The binder covered an exposed strand edge on a DUF1667 domain-containing protein from Clostridia, along with a helix on one side and a neighboring strand and loops on the other.

Target sequence: MELICILCPRGCHLQAELRDGQVVVSGNSCPRGERYGQEELTHPVRTVTSSVYVANGKGKMLSVKTNRPVAKESIPMVLEALADLQVAAPIRVGDVILGDVAGTGADIVATRNVPIV

Starting minibinder, 83 residues: MKLFKTIEEIVKFVVEKFGLPADEDNKEILELFLKSLDEREKEIFQIFVEENKGTLGARIIEFPIGNHILYFDMKNKKVTVVI

Computed backbone of the complex, before any changes:
């Protein structure tokens, strides 16, 4: 696994591998880069981008996303929370559509304005 | 099967295959997913779509390609991307 350390302006080019049940990180210039590579390999997080239906809005759909990355294993519960969700216009960019989605600590926020029709 | 080369062609193929609404938000989300894939991954994705390798009969079909996942909600006709 190759990644760029984001913890400082150095931007170290890292290699993270699982070897004999242990995470091995190389390319880091400091201990923080090693820990960063270990966490990405063992605790993957992702941003979920989706859409929901809008009642009485210009257009039928509203694009939404998690406002912070969520644990990969939490994604099925996030999808379940969004599956049948419908919201009412008007909507503004940044509006929280669903707070603390599926107990992840992340909010689902609107990424577009949807005016009422 | 015919493998499409451009993102525009692949989007059209997917939209027609799954009967997705002609909505700009679904299209943009699908494009986001496709732009995250390399050329080989785009080919694998198209094969999965043609063969319907997601869970048949399920409400939500998932396509894990590389480190990214595309979900189709077949009941609600919407697209979710996990990157």
């Amino acid at each position: 696994m190759e990644l760029i350390c984001i913890l400082c302006p150095r931007g170290c080019h890292l290699q993270a591998e699982l070897r004999d049940g242990q995470v091995v990180v190389s390319g880091n210039s400091c201990p923080r880069g090693e820990r960063y590579g270990q966490e990405e390999l063992t605790h993957p997080v992702r941003t979920v981008t989706s859409s929901v239906y809008v009642a009485n809005g210009k257009g039928k759909m509203l694009s939404v996303k998690t406002n912070r990355p969520v644990a990969k294993e939490s994604i099925p519960m996030v999808l379940e929370a969004l599956a049948d969700l419908q919201v009412a216009a008007p909507i503004r960019v940044g509006d929280v559509i669903l707070g603390d989605v599926a107990g992840t600590g992340a909010d689902i926020v609107a990424t577009r304005n949807v005016p009422i029709v | 099967m015919k493998l499409f080369k451009t993102i525009e062609e692949i989007v059209k193929f997917v939209v027609e295959k799954f009967g997705l609404p002609a909505d700009e938000d679904n299209k943009e989300i699908l494009e986001l997913f496709l732009k995250s894939l390399d050329e080989r991954e785009k080919e694998i994705f198209q094969i999965f779509v043609e063969e319907n390798k997601g869970t048949l009969g399920a409400r939500i079909i998932e396509f894990p390609i590389g480190n990214h996942i595309l979900y189709f909600d077949m009941k609600n006709k919407k697209v979710t991307v996990v990157i």

All structures and binding outcomes here were computed from models of the complex, not measured.

At the start, the binder's third strand paired with target Thr47 and Thr49, and its Lys78 hydrogen-bonded to the backbone of target Ser51, Leu82 and Ala83. Its second helix lay across target Thr49 to Ser51 and reached Ser63 and Arg112. Each trial made swaps in the best binder so far, called the reference.

## Trial 1

R59Y/K78M/V79N was predicted to bind far worse. Binder loop residue Arg59 had formed a salt bridge with target Asp84, while Val79 had only grazed the target strand. Methionine cannot donate the side-chain hydrogen bonds of binder Lys78, a plausible cause, but the variant could not be placed reliably enough to tell.

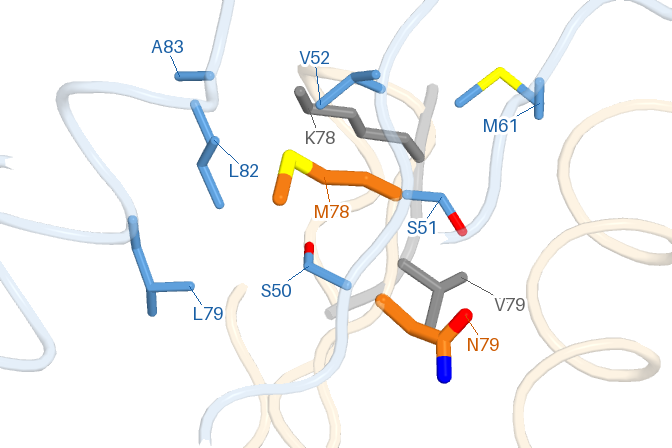
K78M/V79N near target Ser50 to Val52, Leu82 and Ala83, with old side chains gray, new ones orange and target residues blue. The close-ups each come from a single predicted structure, whose polar contacts are dashed; only those that persist from model to model count as bonds in the text.

## Trial 2

K75L/V79L/I83A was computed to be unfavorable. Leucine at binder loop position 75 gave up a salt bridge to target Asp84, and binder Arg59 lost its bridge too, which may explain the decline. On the binder strand, Leu79 gained a backbone hydrogen bond to target Ser50, and Ala83 stayed paired with target Thr47.

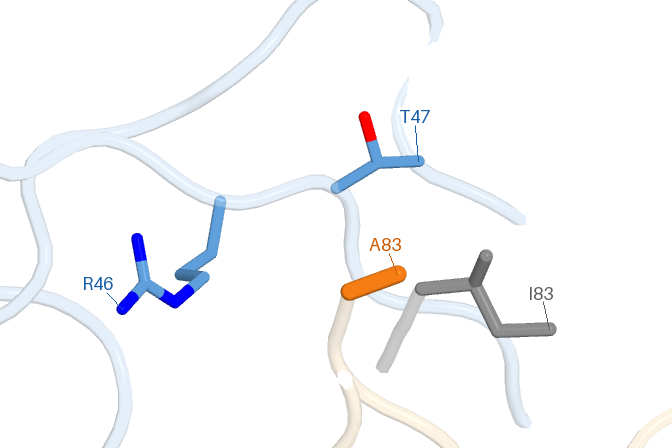
I83A beside target Arg46 and Thr47, with the old binder laid onto the new pose.

## Trial 3

D25W/L32F was predicted to weaken binding. In the binder's second helix, Asp25 had hydrogen-bonded to the target's Ser63 backbone and formed a salt bridge with its Arg112. Tryptophan merely rested against target Met61 and Arg112, perhaps too bulky a substitute. Binder Phe32 touched target Thr49, as leucine had.

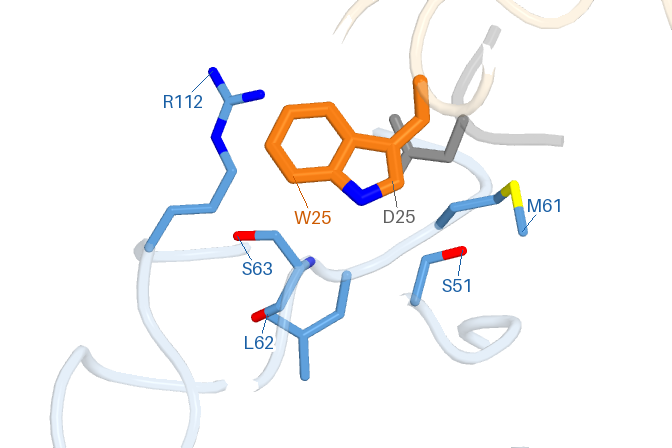
D25W among target Met61, Ser63 and Arg112.

## Trial 4

D25S/I83T was predicted to bind better and became the reference. Binder Ser25 gave up the bridge to target Arg112 but hydrogen-bonded to the backbone of target Met61 as well as Ser63. A small hydroxyl can approach a backbone closely, which may have helped. Binder Thr83 kept the pairing with target Thr47, and its contribution could not be separated.

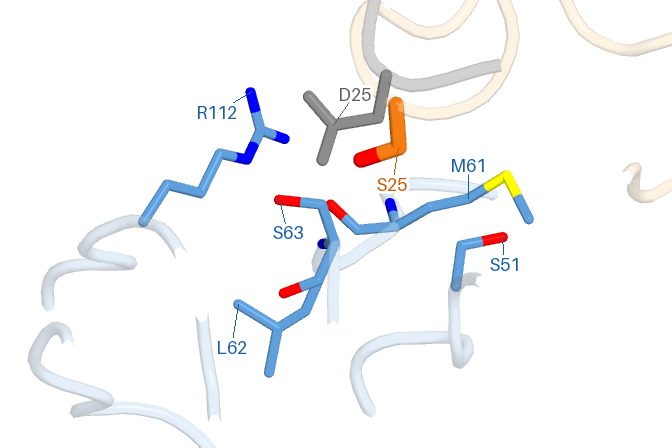
D25S beside target Met61, Leu62, Ser63 and Arg112.

## Trial 5

P64E/V81L/T83Q was computed to be favorable and was carried forward. Binder positions 81 and 83 kept their backbone bonds to target Thr49 and Thr47, while position 64, in the binder's first strand, had no consistent contact before or after. Binder Val82 gained packing against target Val48, but packing against target Thr49 diminished. These contacts do not clearly explain the gain.

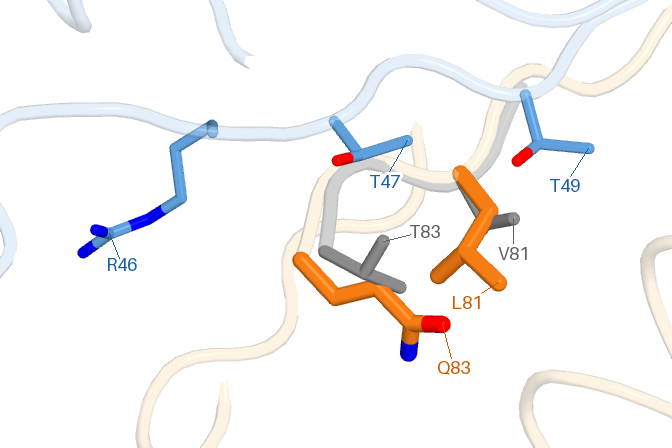
V81L/T83Q near target Arg46, Thr47 and Thr49, with the old binder laid onto the new pose.

## Trial 6

I65V/Y71H/L81K was predicted to be strongly deleterious, and no reliable complex emerged. Tyr71, in the binder's second strand, had leaned on target Leu79, binder Leu81 had paired with target Thr49, and binder Ile65 had made no lasting contact. More polar side chains may have disturbed either the interface or the binder's fold.

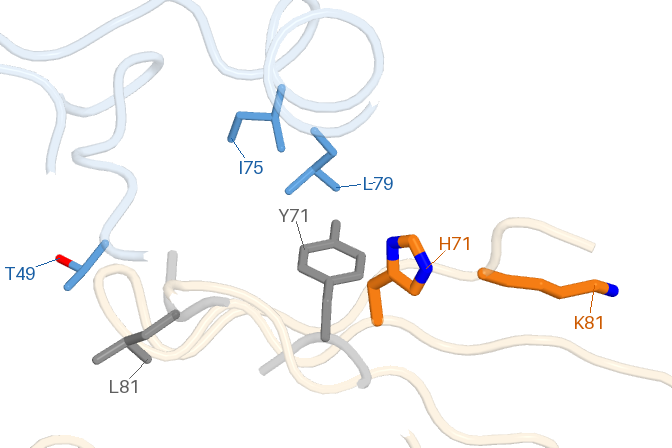
Y71H/L81K near target Thr49, Ile75 and Leu79, with the variant laid onto the reference pose.

## Trial 7

With V79I/L81A, predicted binding was much weaker. Yet binder Ile79 skimmed target Thr49 to Ser51 just as valine had, and binder Ala81 stayed paired with target Thr49. Some packing against target Val48 and Ser63 disappeared elsewhere, which hardly explains so large a drop. Alanine, a poorer strand former, may have left the binder strand less well supported.

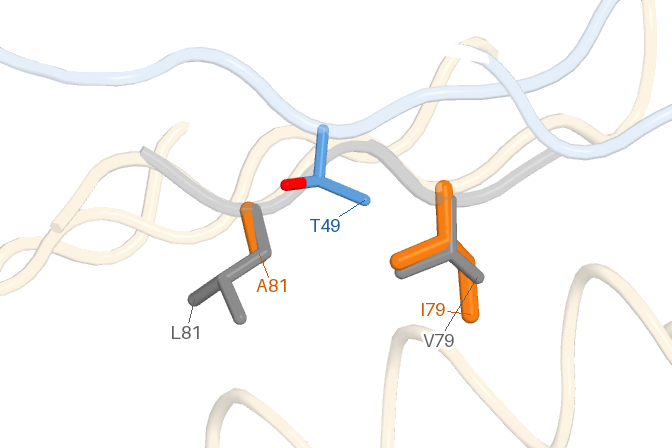
V79I/L81A beside target Thr49.

## Trial 8

E28K/E51K was predicted to be neutral, so the reference stayed. Binder Glu28 had only brushed target Ser63 and Arg112, and lysine there found no stable partner. Position 51, in the binder's third helix, remained uninvolved. A new salt bridge from binder Glu64 to target Lys72 brought no net benefit.

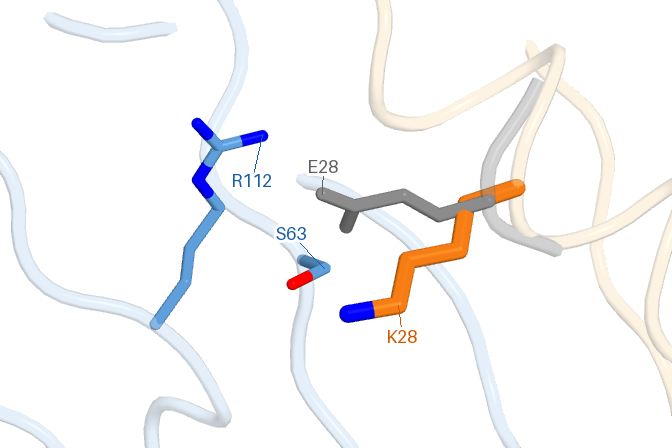
E28K near target Ser63 and Arg112.

## Trial 9

N26L/K77L was predicted to strengthen binding and gave a new reference. Binder Leu26 lay against target Met61 as asparagine had, plausibly a better match for that hydrophobic side chain. On the binder strand, Lys77 had scarcely reached the target, whereas Leu77 made a backbone hydrogen bond to target Tyr53. Binder Pro21 also settled against target Met61, and binder Glu28 replaced Glu24 in bridging to target Arg112. Either swap could have driven the gain.

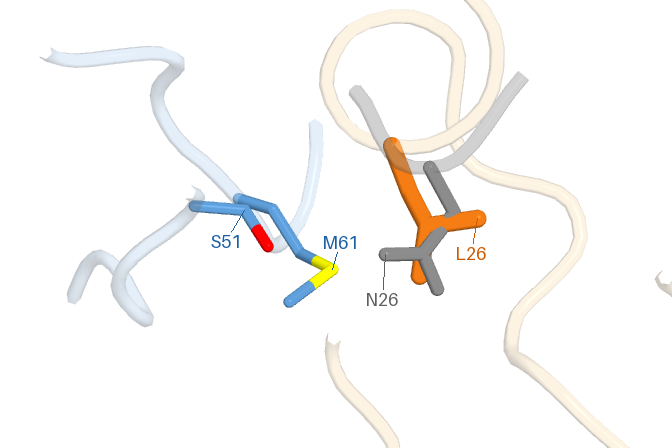
N26L beside target Ser51 and Met61.

## Trial 10

S36G/N76K left predicted binding about the same and was not kept. In the binder loop, Lys76 preserved the backbone bond to target Tyr53 and exchanged asparagine's hydrogen bonds with target Ala83 and Asp84 for packing and a salt bridge to Asp84, apparently an even trade. Binder helix position 36 engaged the target in neither form.

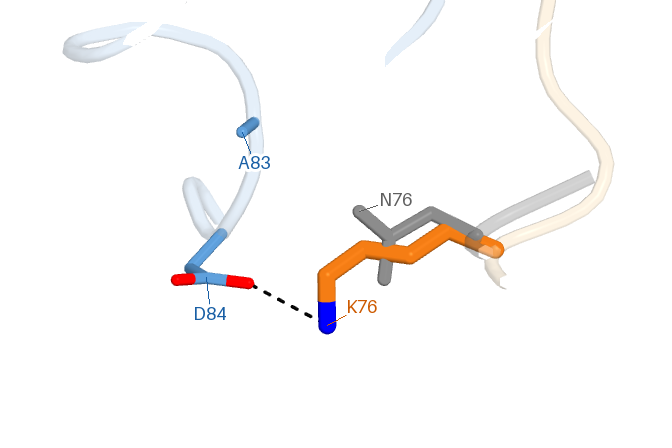
N76K beside target Ala83 and Asp84.

## Trial 11

L26N/K78I was predicted to bind worse. Binder Ile78 touched target Ser51 and Tyr53 but lacked lysine's hydrogen bonds to the target backbone. Binder Asn26 only grazed target Met61, which also lost packing from binder Pro21 and a hydrogen bond from binder Ser25. Both sites probably mattered, although neither swap was tested alone.

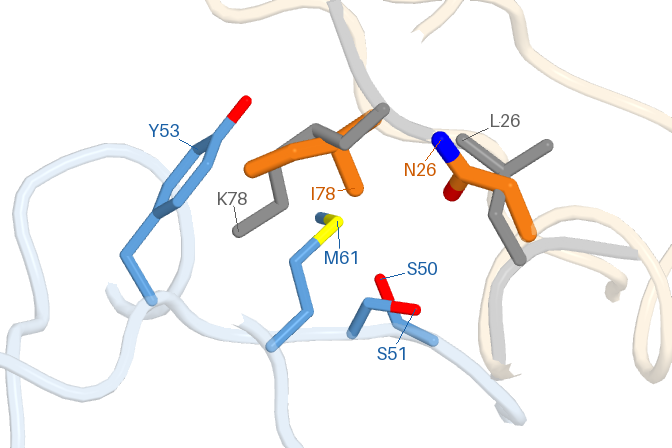
L26N/K78I near target Ser51, Tyr53 and Met61, with the old binder laid onto the new pose.

## Trial 12

V14T/K35R was computed to be highly unfavorable. Neither binder helix position had held a contact, but Arg35 now reached target Tyr53, Gly59 and Met61. Binder Lys27 moved onto target Thr49 to Ser51, while binder Pro21 and Asp23 left target Met61. This suggests a shifted binding pose, whose new contacts did not make up for the old ones.

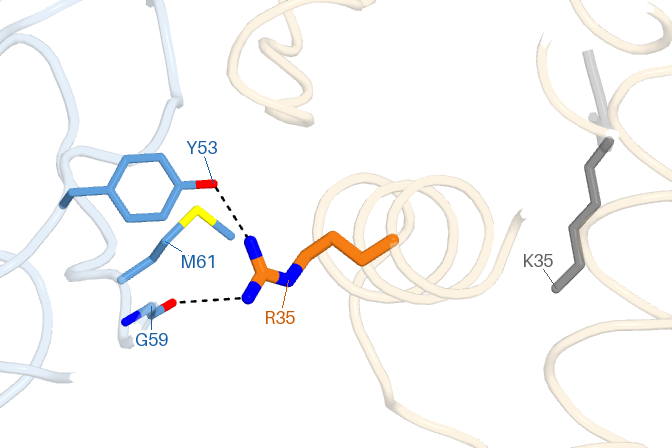
K35R near target Tyr53, Gly59 and Met61, with the old binder laid onto the new pose.

## Trial 13

For S25V/I29V the predicted effect was neutral, and the reference stood. Binder Val25 lost serine's hydrogen bond to target Met61 but packed against the target's Met61, Ser63 and Arg112, so that bond appeared dispensable. In the same binder helix, the shorter Val29 largely withdrew from the target strand that isoleucine had covered.

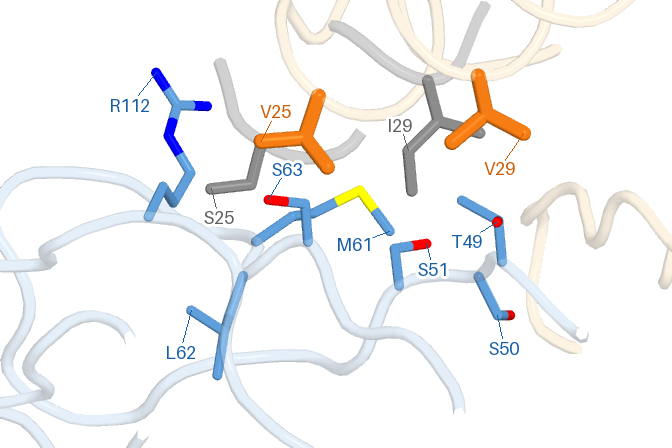
S25V/I29V near target Thr49 to Ser51, Met61 to Ser63 and Arg112.

## Trial 14

K78L/V82R was predicted to weaken binding greatly, leaving no trustworthy pose. Leucine could not reproduce the hydrogen bonds of binder Lys78. Binder Val82 had sat against target Arg46 and Ile75, where arginine would add bulk and a like charge. Either change could account for the loss.

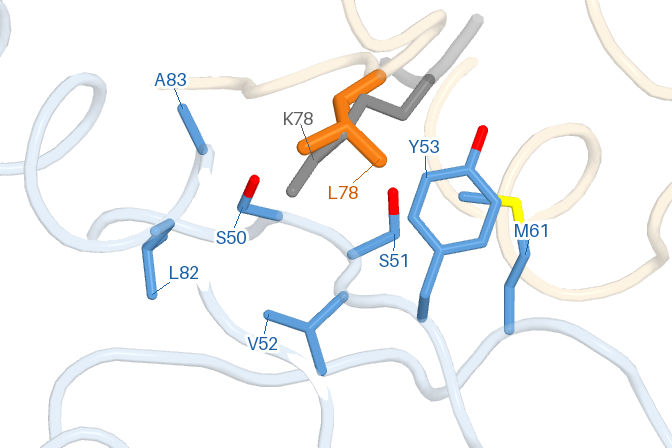
K78L among target Ser50 to Tyr53, Leu82 and Ala83.

## Trial 15

E24Y/I29N was predicted to bind about equally well and was not adopted. In the binder helix, Tyr24 packed against and hydrogen-bonded to target Arg112, which glutamate had hardly reached. Binder Asn29 traded packing along the target strand for a hydrogen bond to target Ser51. Contacts lost around target Met61 and Leu62 may have offset these gains.

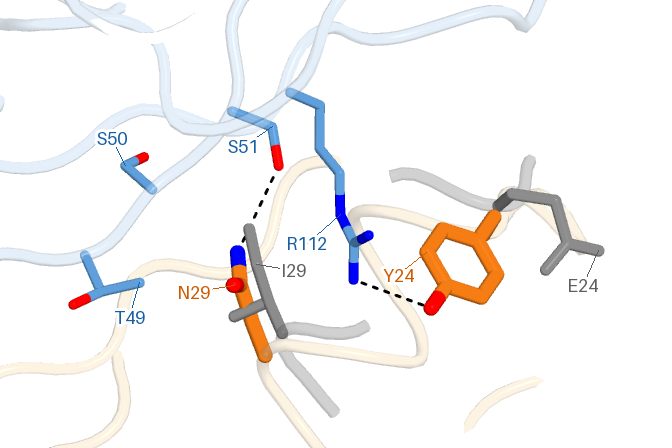
E24Y/I29N near target Thr49 to Ser51 and Arg112.

## Trial 16

D23P/E24R was predicted to be severely deleterious, with no dependable placement on the target. Binder loop residue Asp23 had hydrogen-bonded to the backbone of target Lys60 and Met61, which proline's side chain cannot do. Binder Arg24 would also bring positive charge near target Arg112. Both explanations remain inferences.

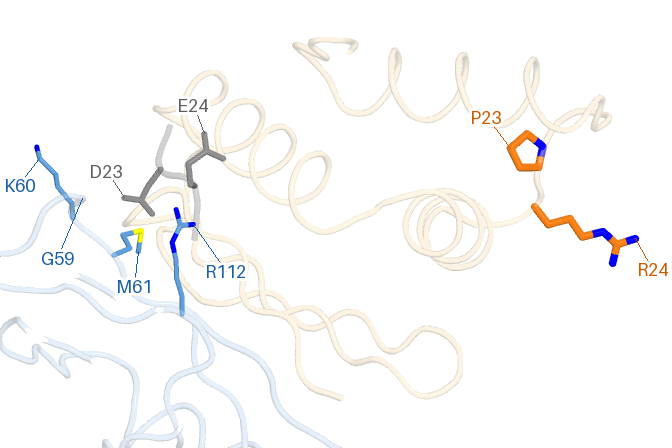
D23P/E24R near target Gly59 to Met61 and Arg112, with the variant laid onto the reference pose.

## The final design

The best design came from trial 9 and was predicted to bind far better than the start, with a confidently modelled interface. It carried D25S/N26L/P64E/K77L/V81L/I83Q.

Final sequence: MKLFKTIEEIVKFVVEKFGLPADESLKEILELFLKSLDEREKEIFQIFVEENKGTLGARIIEFEIGNHILYFDMKNLKVTLVQ

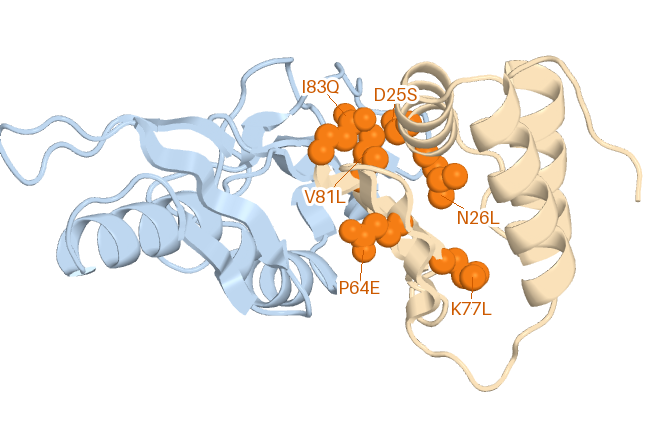
The final complex, with the target pale blue, the binder pale orange and side chains that differ from the start as orange spheres.

## What this target wants

The predictions favor a binder strand, positions 77 to 83, whose backbone bonds along target Thr47 to Tyr53. On it they favor Lys78 donating hydrogen bonds to the target backbone, Thr80 against target Ser50 and Leu79, and hydrophobic Leu81 and Val82. Binder position 83 accepted polar side chains, and binder Tyr71 covered target Leu79.

They also favor surrounding target Met61 with binder Pro21, a hydrogen-bonding Asp23, a small uncharged residue at 25 and leucine at 26. Binder positions 28, 29 and 76 appeared tolerant, and extra salt bridges did not reliably help.

Because swaps always came in groups, the warnings are provisional. In the binder, the predictions disfavor hydrophobic replacements for Lys78, alanine or lysine at 81, arginine at 82, tryptophan at 25, proline at 23, and changes outside the interface that shift the whole pose.